Engineer: The target is a bacterial adenine phosphoribosyltransferase: MNLLKEKIDQTIENIPDFPSEGIQYKDISPLFLDPVLSREIIQGFTEKAKGKVDLVCGIESRGFLYGVQIAHELNIPFVMIRKAGKLPPPIVAQTYELEYGSATIELKENVIQPGMRVMIHDDVLATGGTAEAAAWLVEKCGGVVTQFSFIAALNYLEGEKKLKSFTEDIVCLTSY

The starting design is a 64-residue minibinder: DEIEKRIEVLFKELLELAENNGDYEMYEDAKLMKQFFKANSDFMSKATMKVIEEILIEMIRAQQ

Modelled complex:
Amino acid sequence: MNLLKEKIDQTIENIPDFPSEGIQYKDISPLFLDPVLSREIIQGFTEKAKGKVDLVCGIESRGFLYGVQIAHELNIPFVMIRKAGKLPPPIVAQTYELEYGSATIELKENVIQPGMRVMIHDDVLATGGTAEAAAWLVEKCGGVVTQFSFIAALNYLEGEKKLKSFTEDIVCLTSY
Amino acid sequence: DEIEKRIEVLFKELLELAENNGDYEMYEDAKLMKQFFKANSDFMSKATMKVIEEILIEMIRAQQ
């Protein structure tokens, strides 16, 4: 039995019918307010990343919260992936499709060295679109995506399918 | 701690800029980041706090 998963599940709030009827919204924000559980979560990620990654990319903004601490526990750099227009040039950009419209994310040029093994980290794996775009950014810089990590996966959105073309190492501490 | 005080000032500034810009998403994220920092700072190294400070400075710059 996975004790960490149980603690996470007991702390996450389920908000029924939000933002609309039939949706079971999983609010993970209470995790961030529990320092003991947060430390266990960070150690859970670092245990699964040890020996496999050279750099952590956190996706803005919630991927920054645990992402910095994961990187520092592993004694490796942390790099931000941000929405378009928020990083000073020179940058690398990747546009990806949304249900309605598109979005663009950016990474600073020259912060990922060719051949670096990269963890892409975010709070929740939903459709996988943002994480897939982040992986394309890393590859554009010559990096290799060796791990994705998320606190929770929303399995009904099947986001893992998009990510498996980059690596089989997709860490989700819990899923729904 | 001097770095903790600087970080708290940076959170206040980021929240004010986000609010003034009508950037609701950044405002809510900054609120959460501030709550996270306040709850977890006793377990953070000085090196971690320095990176958090640098991230906040960059986020403020992007709001200006």

How does it sit on the target?

Analyst: All the structures here are computer models, and every effect on binding is predicted from them rather than measured. The binder uses its second and third helices. On helix 2, Leu32, Met33 and Phe36 gather around target Leu65, with Leu32 and Phe36 also meeting target Phe32. Binder Glu25 and Asp29 form salt bridges with target Lys83 and Arg62, respectively, and binder Asn40 hydrogen-bonds to the target backbone. Helix 3 runs from target His72 and Val68, past Phe78 and Met80, to Lys86.

Engineer: Should D29N with L32F be avoided?

Analyst: Yes, predicted binding drops sharply. Binder Asp29 pairs with target Arg62 and hydrogen-bonds to Ser61, while binder Leu32 nestles among target Ser29, Phe32, Arg62 and Leu65. The variant cannot be placed reliably, so its contacts are unknown. Losing the negative charge or crowding the site with a ring could each be responsible.

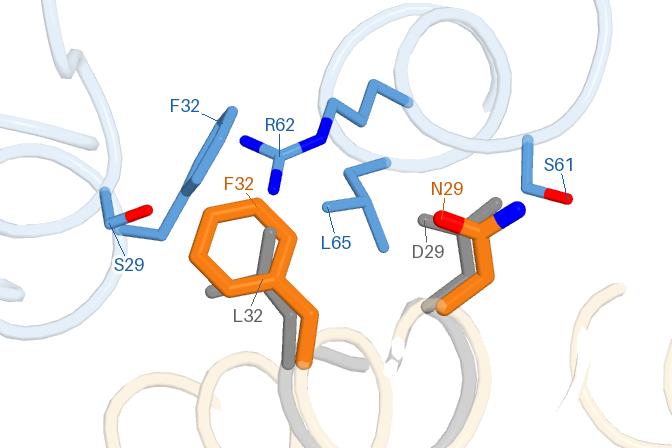
L32F and D29N are shown with target Ser29, Phe32, Ser61, Arg62 and Leu65, with old side chains gray, new ones orange and target residues blue. Dashes in these pictures mark polar contacts in a single prediction; some don't hold up in repeat predictions, and the text doesn't count them.

Engineer: Does F36I with I55M hurt binding?

Analyst: Yes, it is predicted to hurt badly. Binder Phe36 lies against target Phe32, Leu65 and Tyr66, and binder Ile55 against target Phe78 and Met80. With the swaps, no dependable binding arrangement emerges. Both replacements are hydrophobic, which suggests that shape matters at one or both positions.

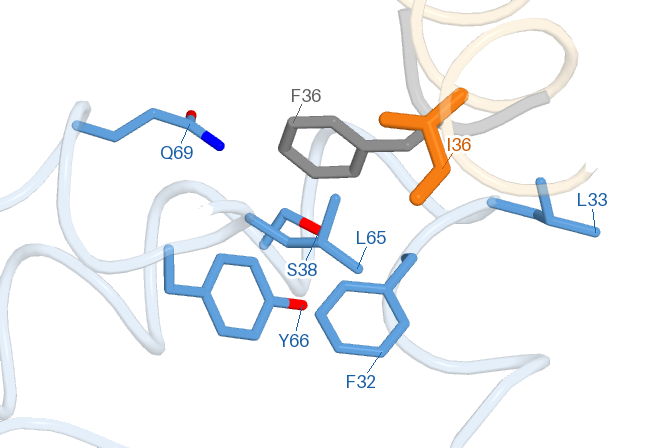
F36I is shown with target Phe32, Leu33, Ser38, Leu65, Tyr66 and Gln69.

Engineer: How do Q35N and E58D alter the way the binder recognises the target?

Analyst: Modelled recognition worsens. Binder Gln35 rests on target Leu33, and binder Glu58 on target Met80. Each swap keeps the functional group but shortens the side chain, so Asn35 only grazes Leu33, and Asp58 hardly reaches target Met80 and Arg82. Lost reach is a plausible cause.

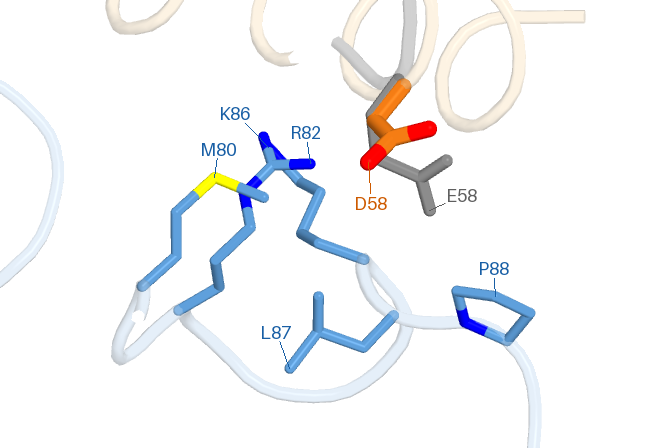
E58D is shown with target Met80, Arg82, Lys86, Leu87 and Pro88.

Engineer: Say whether I52F with E58S raises binding.

Analyst: It does in the prediction, and this variant becomes the working design. On helix 3, Ile52 has no lasting contact, whereas Phe52 reaches target Leu65. Binder Ser58 trades packing against target Met80 for a hydrogen bond to Arg82, and binder Met59 now meets target Phe64. Fuller coverage of the hydrophobic surface may help, though neither swap can take the credit alone.

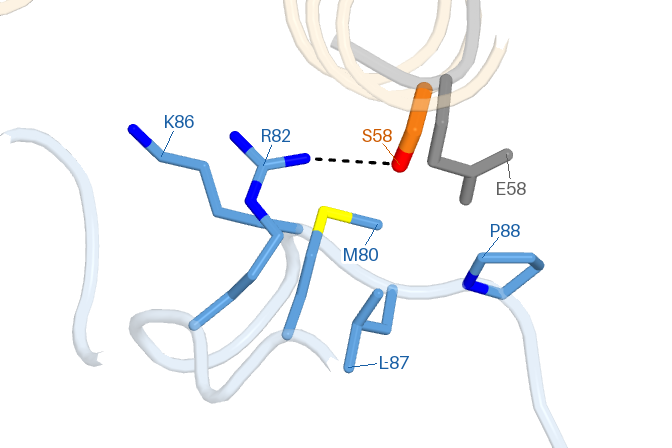
E58S is shown with target Met80, Arg82, Lys86, Leu87 and Pro88.

Engineer: Should E25L with F52I be avoided?

Analyst: Yes, computed binding drops. Binder Leu25 cannot replace the salt bridge from Glu25 to target Lys83 and finds no stable partner. Returning binder position 52 to isoleucine gives up its contact with target Leu65. Either loss could explain the decline.

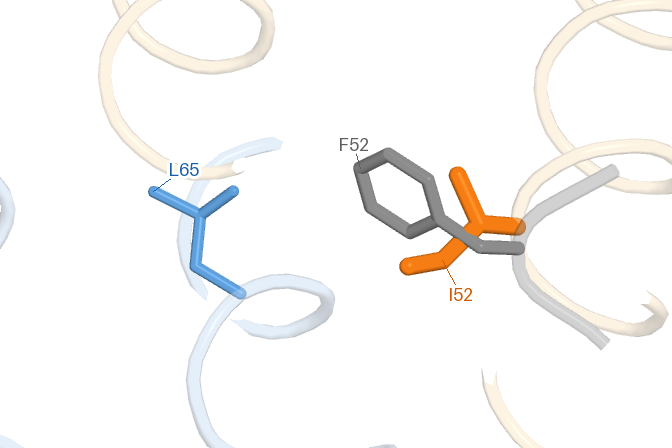
F52I is shown with target Leu65.

Engineer: Do A47F and I55M hurt binding?

Analyst: Yes, the predicted loss is large. On helix 3, Phe47 leans on target His72, which Ala47 only brushes. Binder Ile55 touches target Phe64, Phe78 and Met80 in the working design, and Met55 exchanges Phe78 for Val68. Both variants containing I55M fare very poorly, hinting that compact, branched isoleucine fits better, but the swap never appears alone.

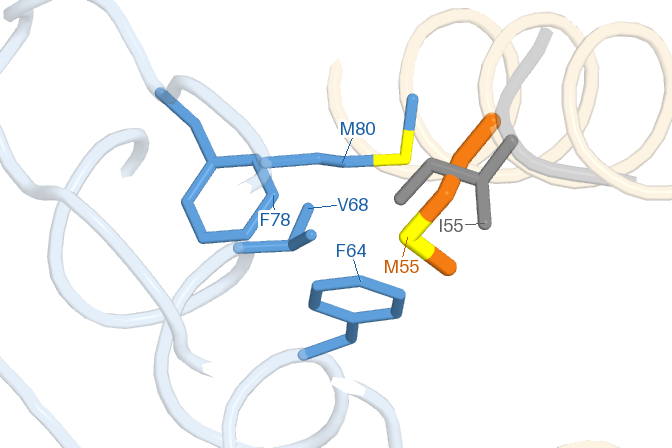
I55M is shown with target Phe64, Val68, Phe78 and Met80.

Engineer: How do M33L and A39V change recognition?

Analyst: It worsens in the model. On helix 2, Leu33 touches target Leu65 just as Met33 does. Binder Val39 keeps alanine's contact with target Leu33 and adds Pro35. The contacts do not explain the decline, although valine's lower preference for helices might contribute.

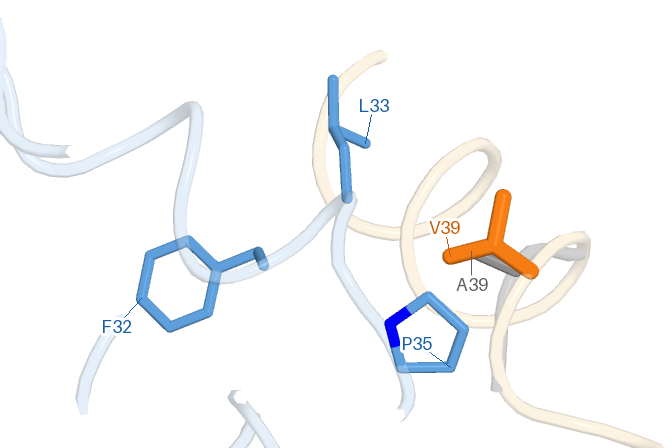
A39V is shown with target Phe32, Leu33 and Pro35.

Engineer: Say whether A39F with I55F raises binding.

Analyst: It doesn't; it lowers expected binding greatly. Binder Phe39 still meets only target Leu33, while binder Phe55 keeps target Phe64, Phe78 and Met80 and adds Val68. No lost contact accounts for this. The rings may be too bulky for sites that alanine and isoleucine already fit.

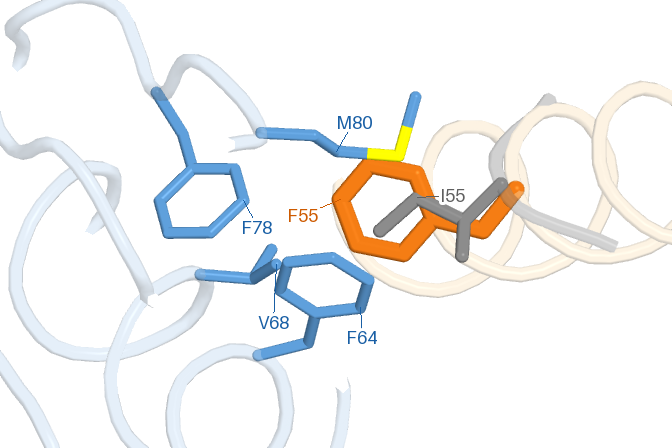
I55F is shown with target Phe64, Val68, Phe78 and Met80.

Engineer: Should M26N with N40T be avoided?

Analyst: Yes, predicted binding falls steeply. Binder Thr40 stays against target Pro35 but lacks the hydrogen bond from Asn40 to the backbone of target Phe32. Binder Met26 skims target Glu60, Ser61, Arg82 and Lys86, and Asn26 skims only Lys86. Binder Met59 also leaves target Phe64. The backbone bond is a likely factor, since threonine's polar group has less reach, but the swaps are not separated.

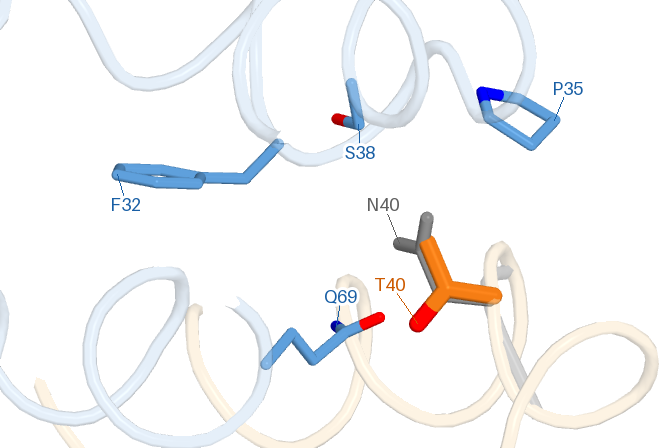
N40T is shown with target Phe32, Pro35, Ser38 and Gln69.

Engineer: Do M33W and S58I hurt binding?

Analyst: No, they are predicted to help, and both enter the working design. Where binder Met33 meets only target Leu65, Trp33 spreads over Ser61, Phe64 and Leu65 and hydrogen-bonds to Ser61. Binder Ile58 gives up serine's bond to target Arg82 for a nonpolar contact with Met80. Together they apparently outweigh the packing lost between binder Asp29, Phe36 and Phe43 and target Ser61, Tyr66 and Arg39, respectively.

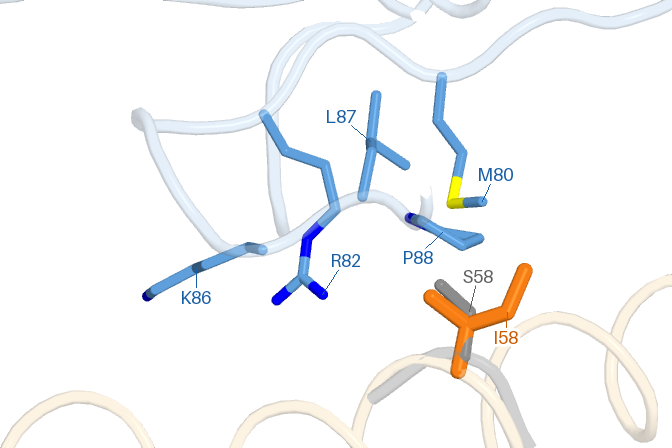
S58I is shown with target Met80, Arg82, Lys86, Leu87 and Pro88.

Engineer: How do M44L and T48V alter recognition?

Analyst: Computed recognition improves, and both swaps are carried forward. In the loop before helix 3, Leu44 settles against target Gln69, which Met44 scarcely reaches. Binder Val48 rests on target His72 in place of threonine's hydrogen bond. Binder Ser45 now bonds to that histidine, while binder Val51 loses touch with it. The gain may come from closer packing with a polar partner for His72 preserved.

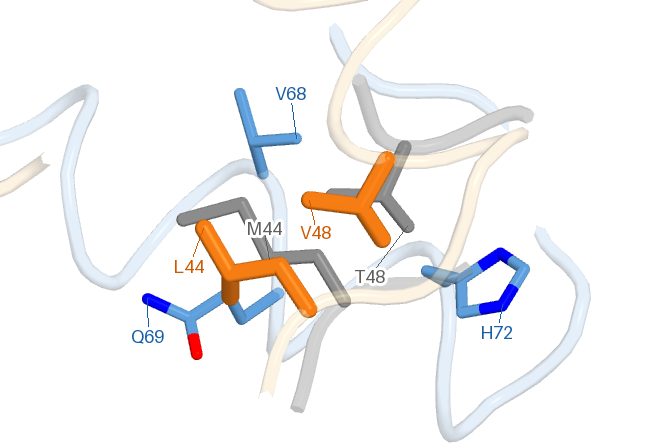
T48V and M44L are shown with target Val68, Gln69 and His72.

Engineer: Say whether W33M with V51T raises binding.

Analyst: It doesn't; predicted binding is about flat, so the working design stands. Binder Met33 keeps target Leu65 but loses tryptophan's contacts with Ser61 and Phe64, and binder Thr51 sits on target Val68 as valine does. Binder Met59 leaves target Phe64, while binder Asp29 regains a salt bridge with target Arg62. These changes may offset each other, and tryptophan seems dispensable here.

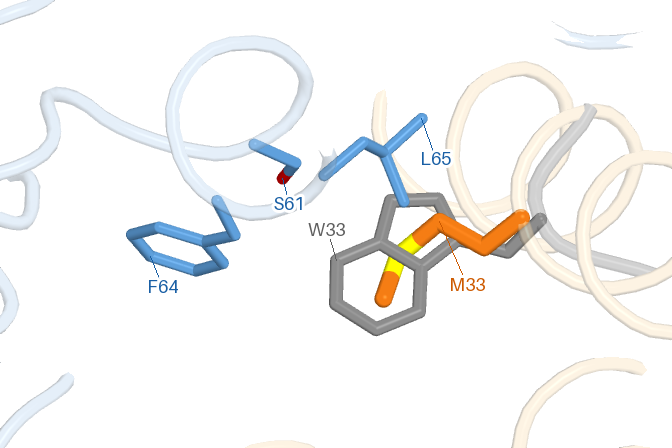
W33M is shown with target Ser61, Phe64 and Leu65.

Engineer: Should F43Y with V51T be avoided?

Analyst: Not necessarily; the pair is neutral in the prediction, though it is not kept. Binder Tyr43 covers target Pro35 as phenylalanine does. Binder Thr51 keeps target Val68 and adds packing and a hydrogen bond with His72, while binder Ser45 loses its bond there. Exchanging the histidine's partner seems to bring no net benefit.

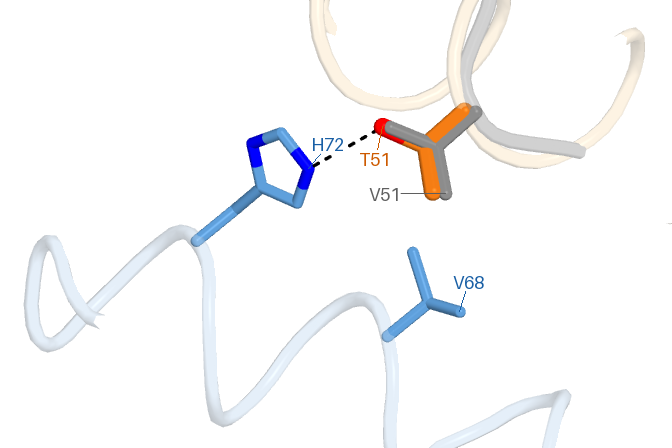
V51T is shown with target Val68 and His72.

Engineer: Does L15I with V51T hurt binding?

Analyst: No, modelled binding is essentially unchanged, and the working design stays. Position 15, on binder helix 1, has no persistent target contact with either side chain. Binder Thr51 again takes valine's place on target Val68. Binder Ser45 and Met59 lose their contacts with target His72 and Phe64, suggesting that neither is critical.

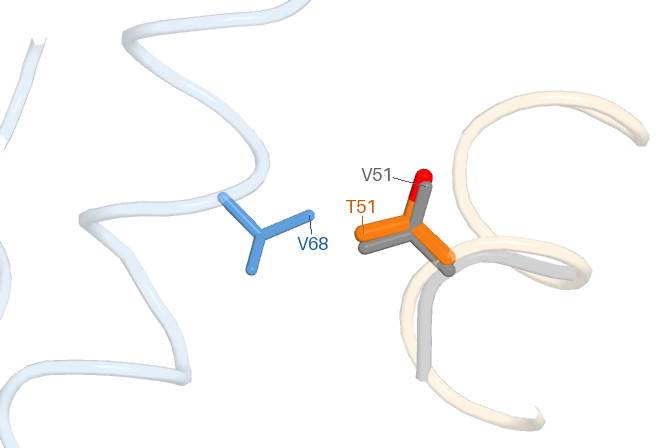
V51T is shown with target Val68.

Engineer: How do K12D and K34R affect recognition?

Analyst: It is predicted to stay about the same, and neither is adopted. Binder positions 12, on helix 1, and 34, on helix 2, do not consistently engage the target before or after. That probably explains why even a charge reversal is tolerated.

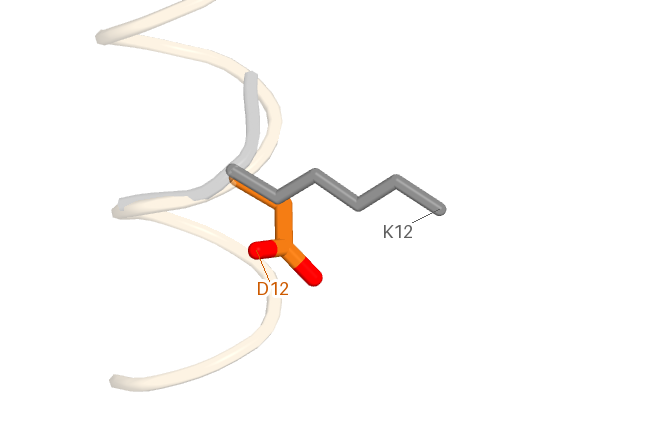
K12D is shown with no target residue near enough to draw.

Engineer: Say whether M26Q with F43Y raises binding.

Analyst: It doesn't; expected binding is roughly level, leaving the working design as it is. Binder Met26 brushes target Glu60 and Arg82, and Gln26 brushes Arg82 and Lys86. Binder Tyr43 preserves the ring contact with target Pro35, so little changes at the interface.

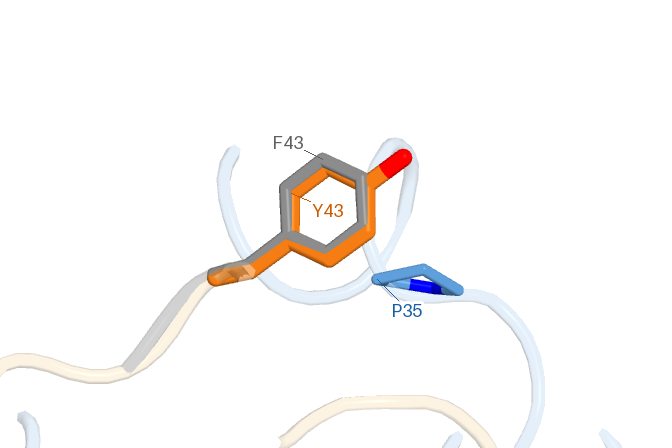
F43Y is shown with target Pro35.

Engineer: Should Q35N with L44E be avoided?

Analyst: Yes, binding is predicted to drop. Binder position 35 now only grazes target Leu33 with either amide. In the binder's loop, Glu44 loses leucine's packing on target Gln69 and makes only a glancing contact with Arg39. That loss may matter, but both variants containing Q35N decline, so it cannot be cleared.

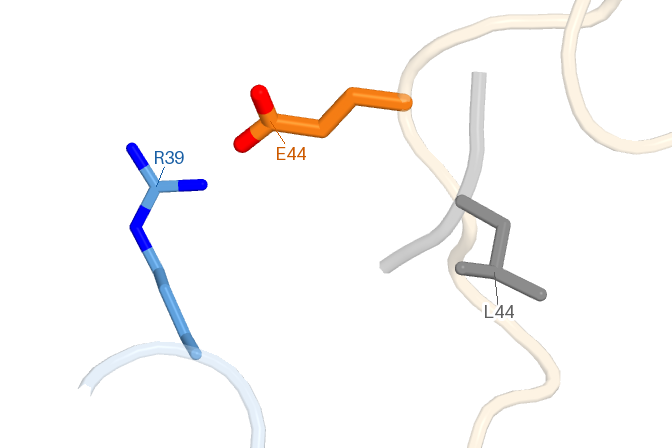
L44E is shown with target Arg39, with the old binder laid onto the new pose.

Engineer: Do F36Q and F43Y hurt binding?

Analyst: Yes, computed binding suffers severely, and the variant has no trustworthy placement. In the working design, binder Phe36 lies against target Phe32 and Leu65, and binder Phe43 against target Pro35. Since F43Y is tolerated in other variants, the likelier cause is polar glutamine replacing a ring in a hydrophobic patch.

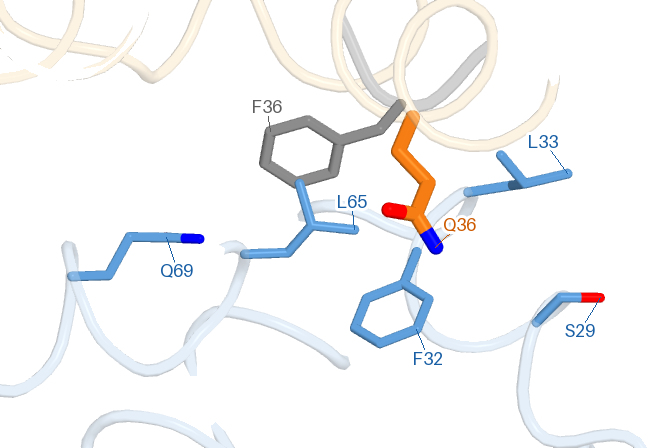
F36Q is shown with target Ser29, Phe32, Leu33, Leu65 and Gln69, with the variant laid onto the earlier design's pose.

Engineer: Which design comes out best overall?

Analyst: The working design carrying M33W, M44L, T48V, I52F and E58I, which is predicted to bind far better than the start and has a confidently modelled interface: DEIEKRIEVLFKELLELAENNGDYEMYEDAKLWKQFFKANSDFLSKAVMKVFEEILIIMIRAQQ

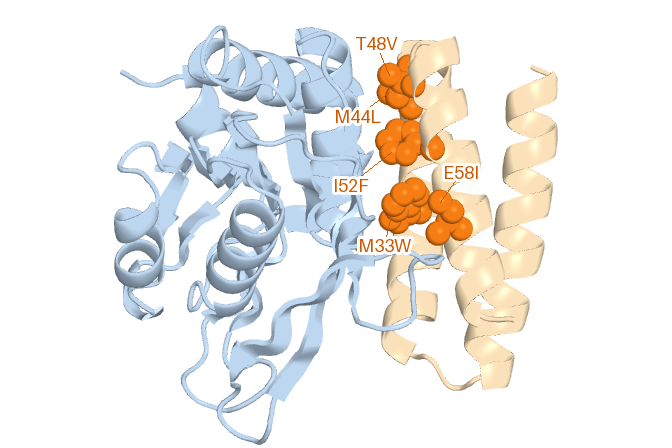
The whole final complex is shown with the target pale blue, the binder pale orange and side chains that differ from the start as orange spheres.

Engineer: What does this target want from a binder?

Analyst: The predictions favor a closely fitted hydrophobic face. On binder helix 2, that means Leu32 and aromatic Phe36 against target Phe32, with small Ala39 beside target Leu33. Binder position 33 accepts tryptophan or methionine over target Leu65, and position 43 accepts phenylalanine or tyrosine over target Pro35. On helix 3, they favor Phe52 over target Leu65 and Val68, Ile55 among target Phe64, Phe78 and Met80, and Ile58 on Met80. Nonpolar binder Leu44 and Val48 suit target Gln69 and His72, while binder position 51 takes valine or threonine.

Around that face, they favor keeping the binder's polar anchors: Glu25 for target Lys83, Asp29 for target Ser61 and Asn40 for the backbone of target Phe32. They argue against removing those anchors, losing the ring at binder position 36 or 52, enlarging 32 or 39, replacing Ile55 with methionine or phenylalanine, shortening Gln35 or putting glutamate at 44. Because the swaps come in pairs, each preference for a single position remains an inference.